User: What surface does this minibinder cover on its target, a DUF736 domain-containing protein from Alphaproteobacteria?

Target: MAHIGIFKRKNDGYKGAIRTLALDREIDIIPAVKSDAENAPDYRVLSGEVEIGAGWKRTGERAGDYVALVIDDPSFAYPIRANLFHLERDSDIFHLSWTRPSRRQT

Starting binder: SAYVEMLEAPLAFLRDDYKFLNIRLDYLQKQSFAFRPEQNIALAKEEIAEAERQIAETKRLLAEA

This is the structural model for those sequences.
């Protein structure tokens, strides 16, 4: 995994930035519109005024609570998967960790 | 045993990841403004299949322990 951003809690969501060699963008993670649909996202992911993805509250048995994000853009070859984890229990700082897709190669 | 415990932790992570990969596949299939949906769906299904293979292998190793 690679850390690609730092976020802080803001209202009922998060605000921070993605910083990689190719990306330097401020990101807002805000509550999604209420929905009864199965697997509906808990969050919308915005860059400025543009919605670029979605997020889901997750609880891993060993990882604890985290937010799973899917972020996409026409310039991406494949949507980015990233997880937002609390850095330290006494901190208001969250780290965004990028996840490389796991696929069998021949 | 320590060997069993070393297998059970990765299995827990694999199962959680597998559940999310299926949630994400459902999301990608329902996007009305999706960019390159057929390719992304195919790749997402490949990730699910790999997770299934890894879960099955880990379970097999646990059964042999």
């Amino acid at each position: 995994m690679a850390h690609i951003g730092i976020f802080k809690r803001k209202n009922d969501g998060y605000k921070g930035a993605i910083r990689t060699l190719a990306l330097d963008r401020e990101i807002d993670i805000i509550p999604a519109v209420k929905s009864d649909a199965e697997n509906a996202p808990d969050y919308r992911v915005l860059s400025g005024e543009v919605e670029i993805g979605a997020g889901w509250k997750r609880t891993g048995e060993r990882a604890g609570d985290y937010v799973a994000l899917v972020i996409d853009d026409p310039s991406f070859a494949y949507p980015i998967r990233a997880n937002l984890f609390h850095l330290e229990r006494d901190s208001d700082i969250f780290h965004l960790s990028w996840t490389r897709p796991s696929r069998r190669q021949t | 045993s320590a060997y069993v415990e070393m297998l059970e932790a990765p299995l827990a992570f694999l199962r959680d990841d597998y559940k999310f990969l299926n949630i994400r596949l459902d999301y990608l299939q329902k996007q009305s403004f999706a960019f390159r949906p057929e390719q992304n769906i195919a790749l997402a299904k490949e990730e699910i299949a790999e997770a299934e293979r890894q879960i099955a292998e880990t379970k097999r190793l646990l059964a042999e322990a």

Model: Its two helices lie across the target's strands and neighboring loops. The strands present a hydrophobic patch of W56, A68 and V70, flanked by R58 and R81, while the loops contribute R62, Y78 and P79, among others. All structures and binding outcomes here are computed predictions, not assay results.

User: Is A9V+L21I+N40A likely to make the binder stickier?

Model: No, likely far less sticky. In the starting design, A9 rests against target R62, L21 against R81, and N40 against Y78 and P79. The mutant has no reliable pose, and the three effects cannot be separated.

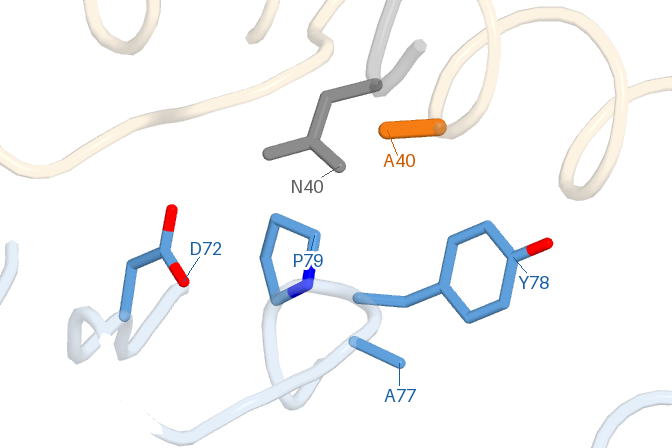
N40A beside target Y78 and P79, with the old side chain gray, the new one orange and target residues blue. The close-ups each come from a single predicted structure, whose polar contacts are dashed; the discussion ignores those that don't recur across predictions.

User: Which direction does predicted binding move with L21I+L28K+E46Q+E50P?

Model: Sharply downward. Besides L21's contact, L28 grazes target P79, E46 meets R103, and E50 lies along S102 to R104. No dependable pose emerges. Proline may disrupt the second helix, though it is not tested alone.

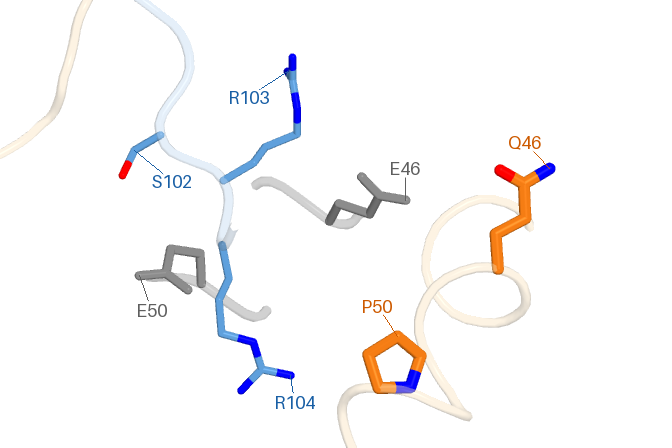
E50P and E46Q near target S102, R103 and R104, overlaid on the earlier pose.

User: What's the likely effect of A9G?

Model: Likely no real change, so the starting design stays. Glycine only brushes target R62, where alanine sits against it, suggesting that the methyl group contributes little.

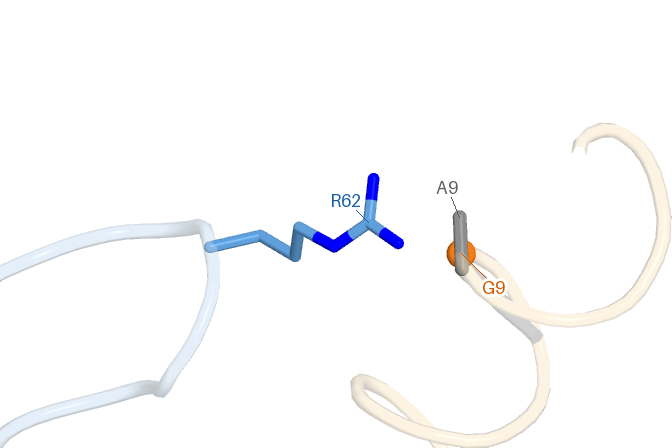
A9G beside target R62.

User: Does D16N+F20Q+I23F+R24T represent a predicted improvement?

Model: No, a large regression, with no trustworthy pose. Originally, D16 forms a salt bridge with target R58, F20 covers W56, A68 and V70, I23 touches N39 and W56, and R24 hydrogen-bonds to Y78. Putting polar glutamine on the hydrophobic patch is one plausible cost among several.

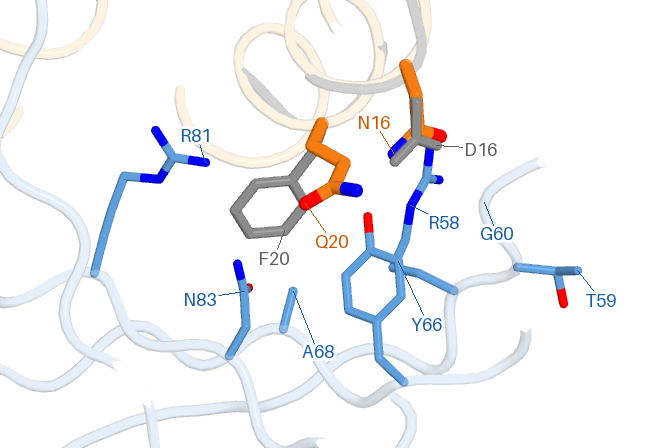
F20Q and D16N near target R58, Y66 and A68, overlaid on the earlier pose.

User: Real talk, is E8Q+R36K+N40L bad news for predicted binding?

Model: Yes, predicted binding suffers badly, and the placement becomes uncertain. E8 only skims target R62, and R36 skims F76 and A77. N40 has the closer contacts, with Y78 and P79, but that does not establish it as the cause.

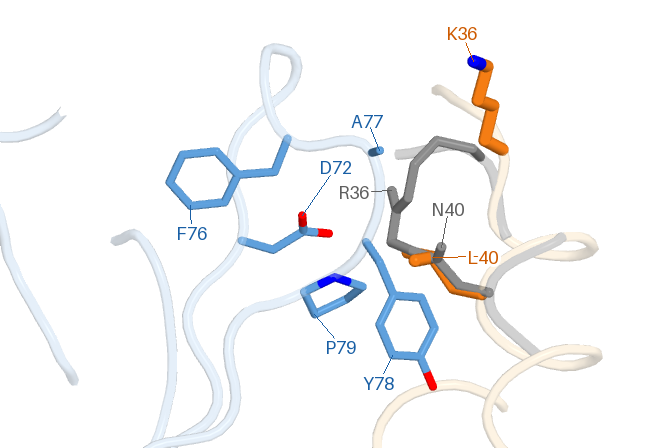
N40L and R36K near target D72, F76 and P79, overlaid on the earlier pose.

User: What happens to predicted affinity when E47H is introduced?

Model: Predicted affinity falls. E47, on the second helix, forms a salt bridge with target R81 and a hydrogen bond with Y78. Histidine yields no reliable pose, probably because it cannot supply the negative charge this arginine-rich area favors.

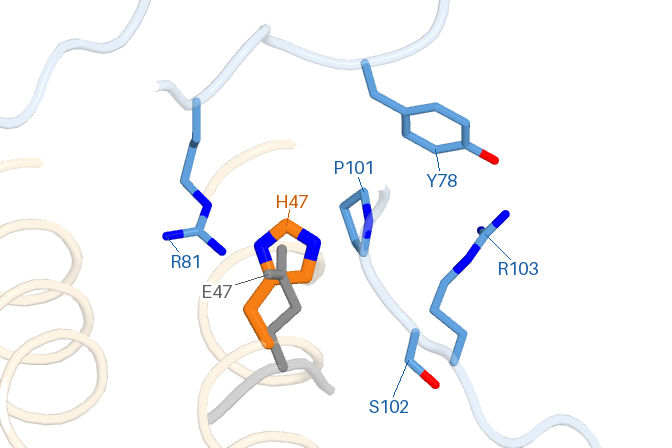
E47H among target Y78, R81 and R103.

User: Is E8M+D16Q+F35R likely to make the binder stickier?

Model: No, likely much less sticky, with no convincing pose. The mutant removes the acids near target R62 and R58, and replaces the ring lying on target D73 and P74. Any of these could contribute.

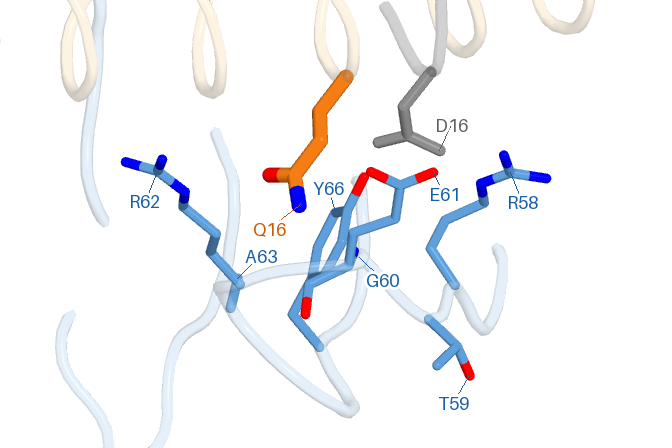
D16Q near target R58, G60 and Y66.

User: Which direction does predicted binding move with D16S+F35M+E46Y?

Model: Steeply downward, and the pose is unresolved. Serine lacks the charge D16 offers target R58, while the other mutations alter contacts with D73, P74 and R103. Losing acids beside arginines may hurt, but neither loss is isolated.

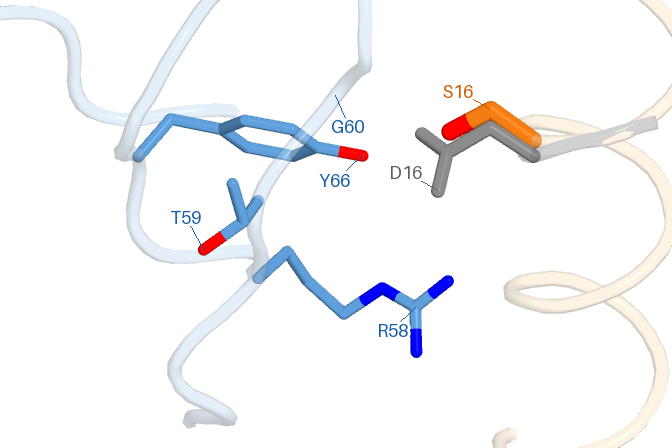
D16S near target R58 and Y66, overlaid on the earlier pose.

User: What's the likely effect of F20L+E47K+R53K?

Model: Likely a large loss in binding, without a dependable pose. Leucine offers the hydrophobic patch less surface than F20, and R53K keeps a positive charge near target R104. E47K reverses the charge facing target R81, so repulsion is a reasonable suspect.

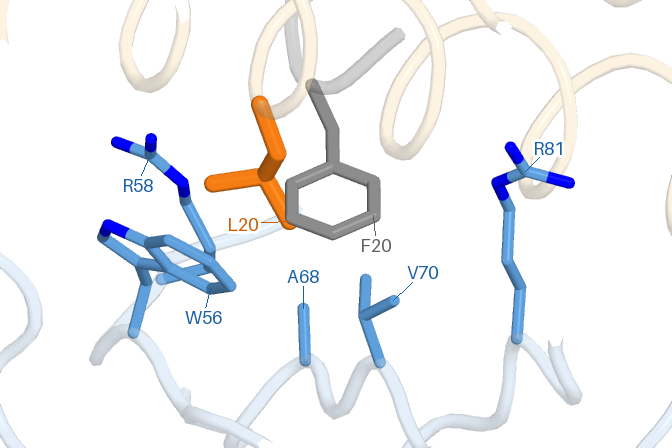
F20L near target W56, A68 and V70.

User: Does E8R+L21F+I23Y represent a predicted improvement?

Model: No, a major regression. E8R puts a positive charge near target R62, and bulkier rings replace L21 against target R81 and I23 against N39 and W56. Repulsion or crowding is possible, but no credible pose distinguishes them.

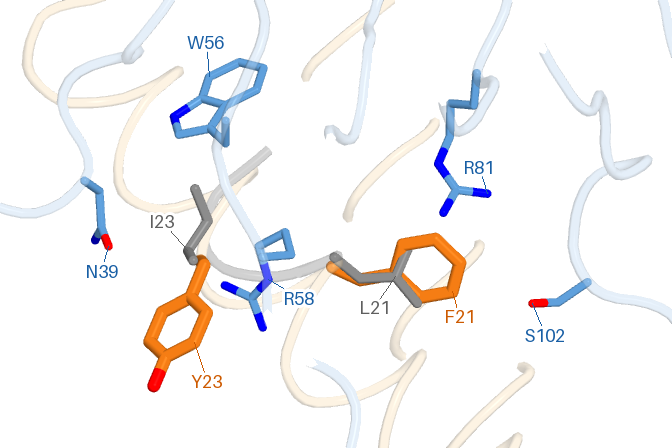
I23Y and L21F near target N39, W56 and R81.

User: Real talk, is F20L+L21M+D26R+R36K bad news for predicted binding?

Model: Yes, predicted binding drops steeply, leaving no settled pose. D26 and R36 only graze target loops, whereas F20 and L21 sit against its strands. F20L recurs in a large loss, which hints that the ring matters without proving it.

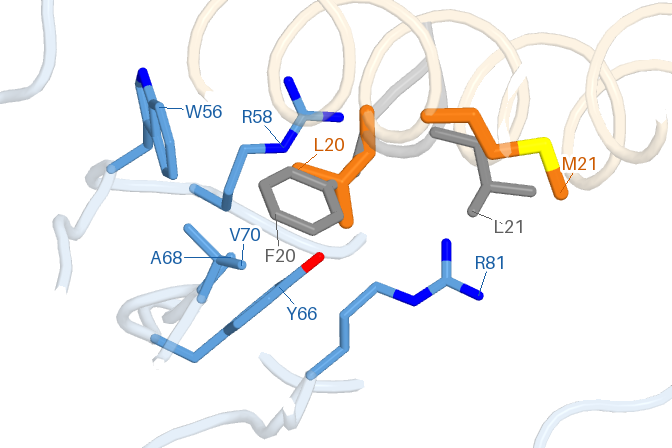
F20L and L21M near target W56, V70 and R81.

User: What happens to predicted affinity with A9G+Y18K+E38M+E47D?

Model: Predicted affinity rises greatly, making this the best design so far. G9 only brushes target R62, and binder positions 18 and 38 have no steady contact before or after. The shorter D47 keeps the salt bridge to target R81 and adds one to R104, while giving up Y78.

The pose also shifts. Binder E5 now pairs with target R62, and binder R15 with target E61. Binder D16 loses its backbone hydrogen bond with R58, I23 leaves W56, and R24 loses its hydrogen bond to Y78. E47D is a plausible driver, and A9G alone changes little, but no mutation can take sole credit.

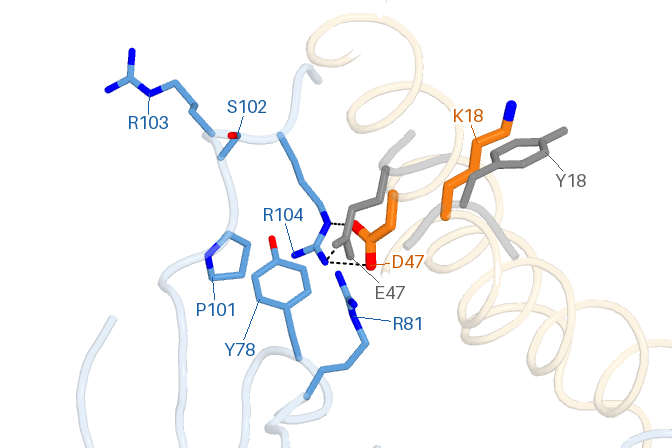
E47D and Y18K, with target Y78, R81 and R104.

User: Is R24Y, added to that design, likely to make it stickier?

Model: Yes, likely stickier, and it becomes the best design so far. In the shifted pose, R24 rests on target V70, while tyrosine reaches both V70 and W56. An uncharged aromatic ring probably suits this hydrophobic patch better. Binder N40 also gains a hydrogen bond to target D72.

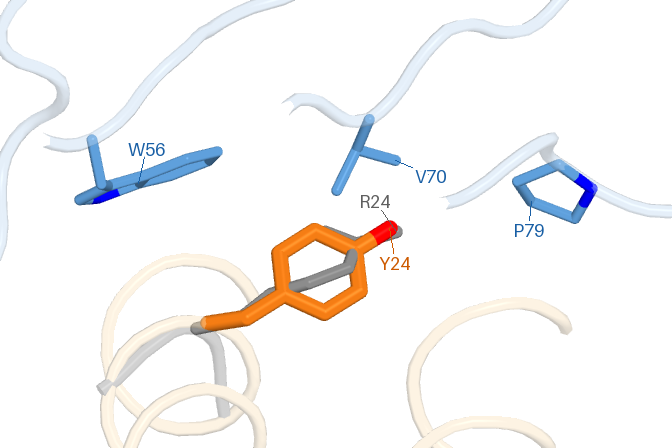
R24Y beside target W56 and V70.

User: Which direction does predicted binding move with P10R+F35P+P37V?

Model: Upward, and all three are carried forward. None of these positions touches the target steadily before or after, F35 having already lost its original contacts. Elsewhere, binder F13 meets target M1, and binder R36 gains a salt bridge to D72 and a hydrogen bond to the D73 backbone. Moving prolines may adjust the helices, but direct contacts do not explain the gain.

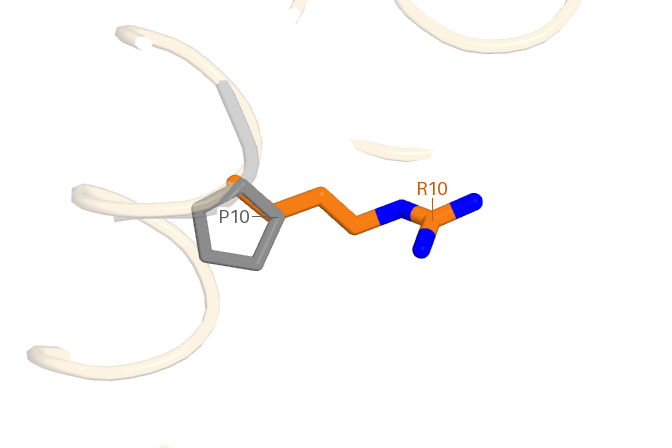
P10R, with no target residue close enough to draw.

User: What's the likely effect of F13A?

Model: Likely no real change, so F13 stays. Its ring lies against target M1 and T99, while alanine makes no steady contact. That packing appears dispensable.

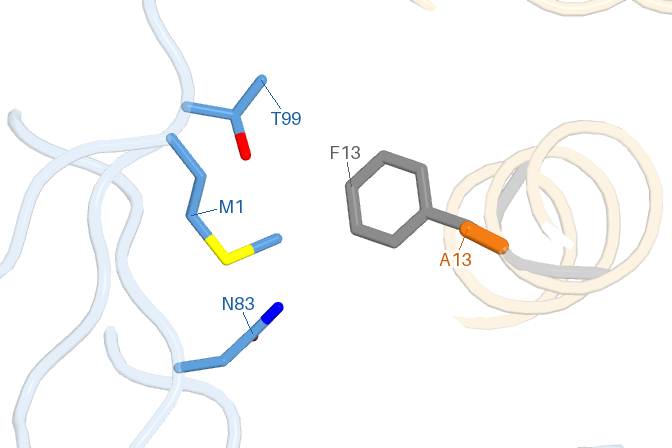
F13A near target M1 and T99.

User: Does K19R+Y24I+N40S represent a predicted improvement?

Model: No, a large regression from the best design so far. I24 keeps target V70 but loses W56, and S40 barely reaches D72 and P79, losing the hydrogen bond. R19 puts its positive charge close to target R58, which K19 only grazes. Binder D16 and F20 gain contacts with R58, but E5 loses its salt bridge to target R62, and A12 and R15 stop packing against E61. The losses are likely shared, though the mutations are not separated.

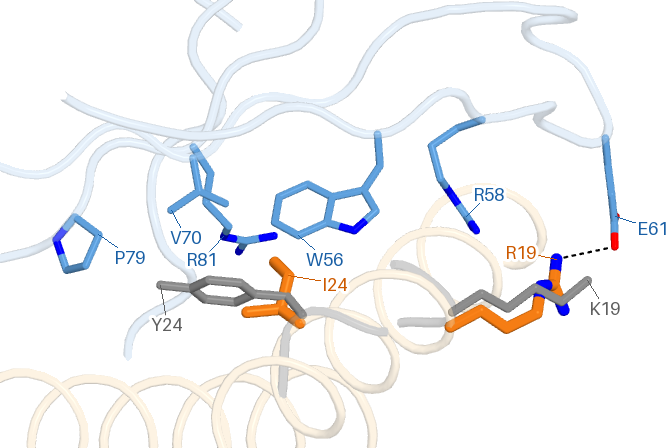
Y24I and K19R near target W56, R58 and V70.

User: Which design is best overall, and what does this target want?

Model: The best carries A9G+P10R+Y18K+R24Y+F35P+P37V+E38M+E47D. It has a confidently modelled interface and is predicted to bind far better than the start.

Final binder: SAYVEMLEGRLAFLRDDKKFLNIYLDYLQKQSFAPRVMQNIALAKEDIAEAERQIAETKRLLAEA

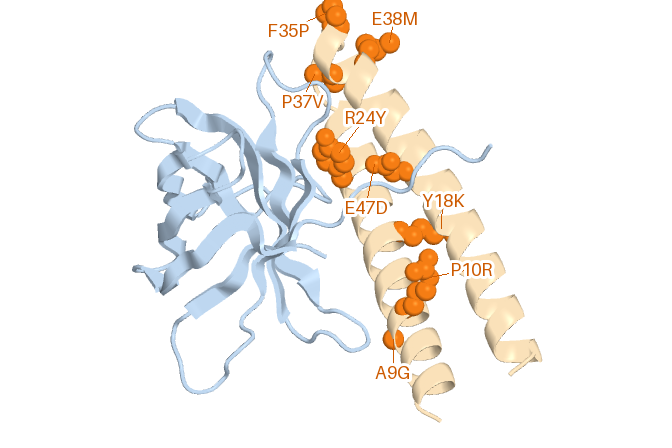
The final complex, with the target pale blue, the binder pale orange and mutated side chains as orange spheres.

The predictions favor hydrophobic, largely aromatic coverage of the target's W56 patch by binder F20, I23, Y24 and Y27, with the clearest evidence for tyrosine at 24. Around it, they favor complementary charges: binder D17 and D47 against target R81, E5 and E8 against R62, R15 against target E61, and R36 against D72. Binder N40 adds a hydrogen bond to D72. Positions 9 and 13 tolerate smaller side chains where tested.

The predictions disfavor losing the acid at binder position 47. Replacing D16, F20, L21 or N40, or putting proline at 50, also looks risky, although that evidence comes only from combined mutations.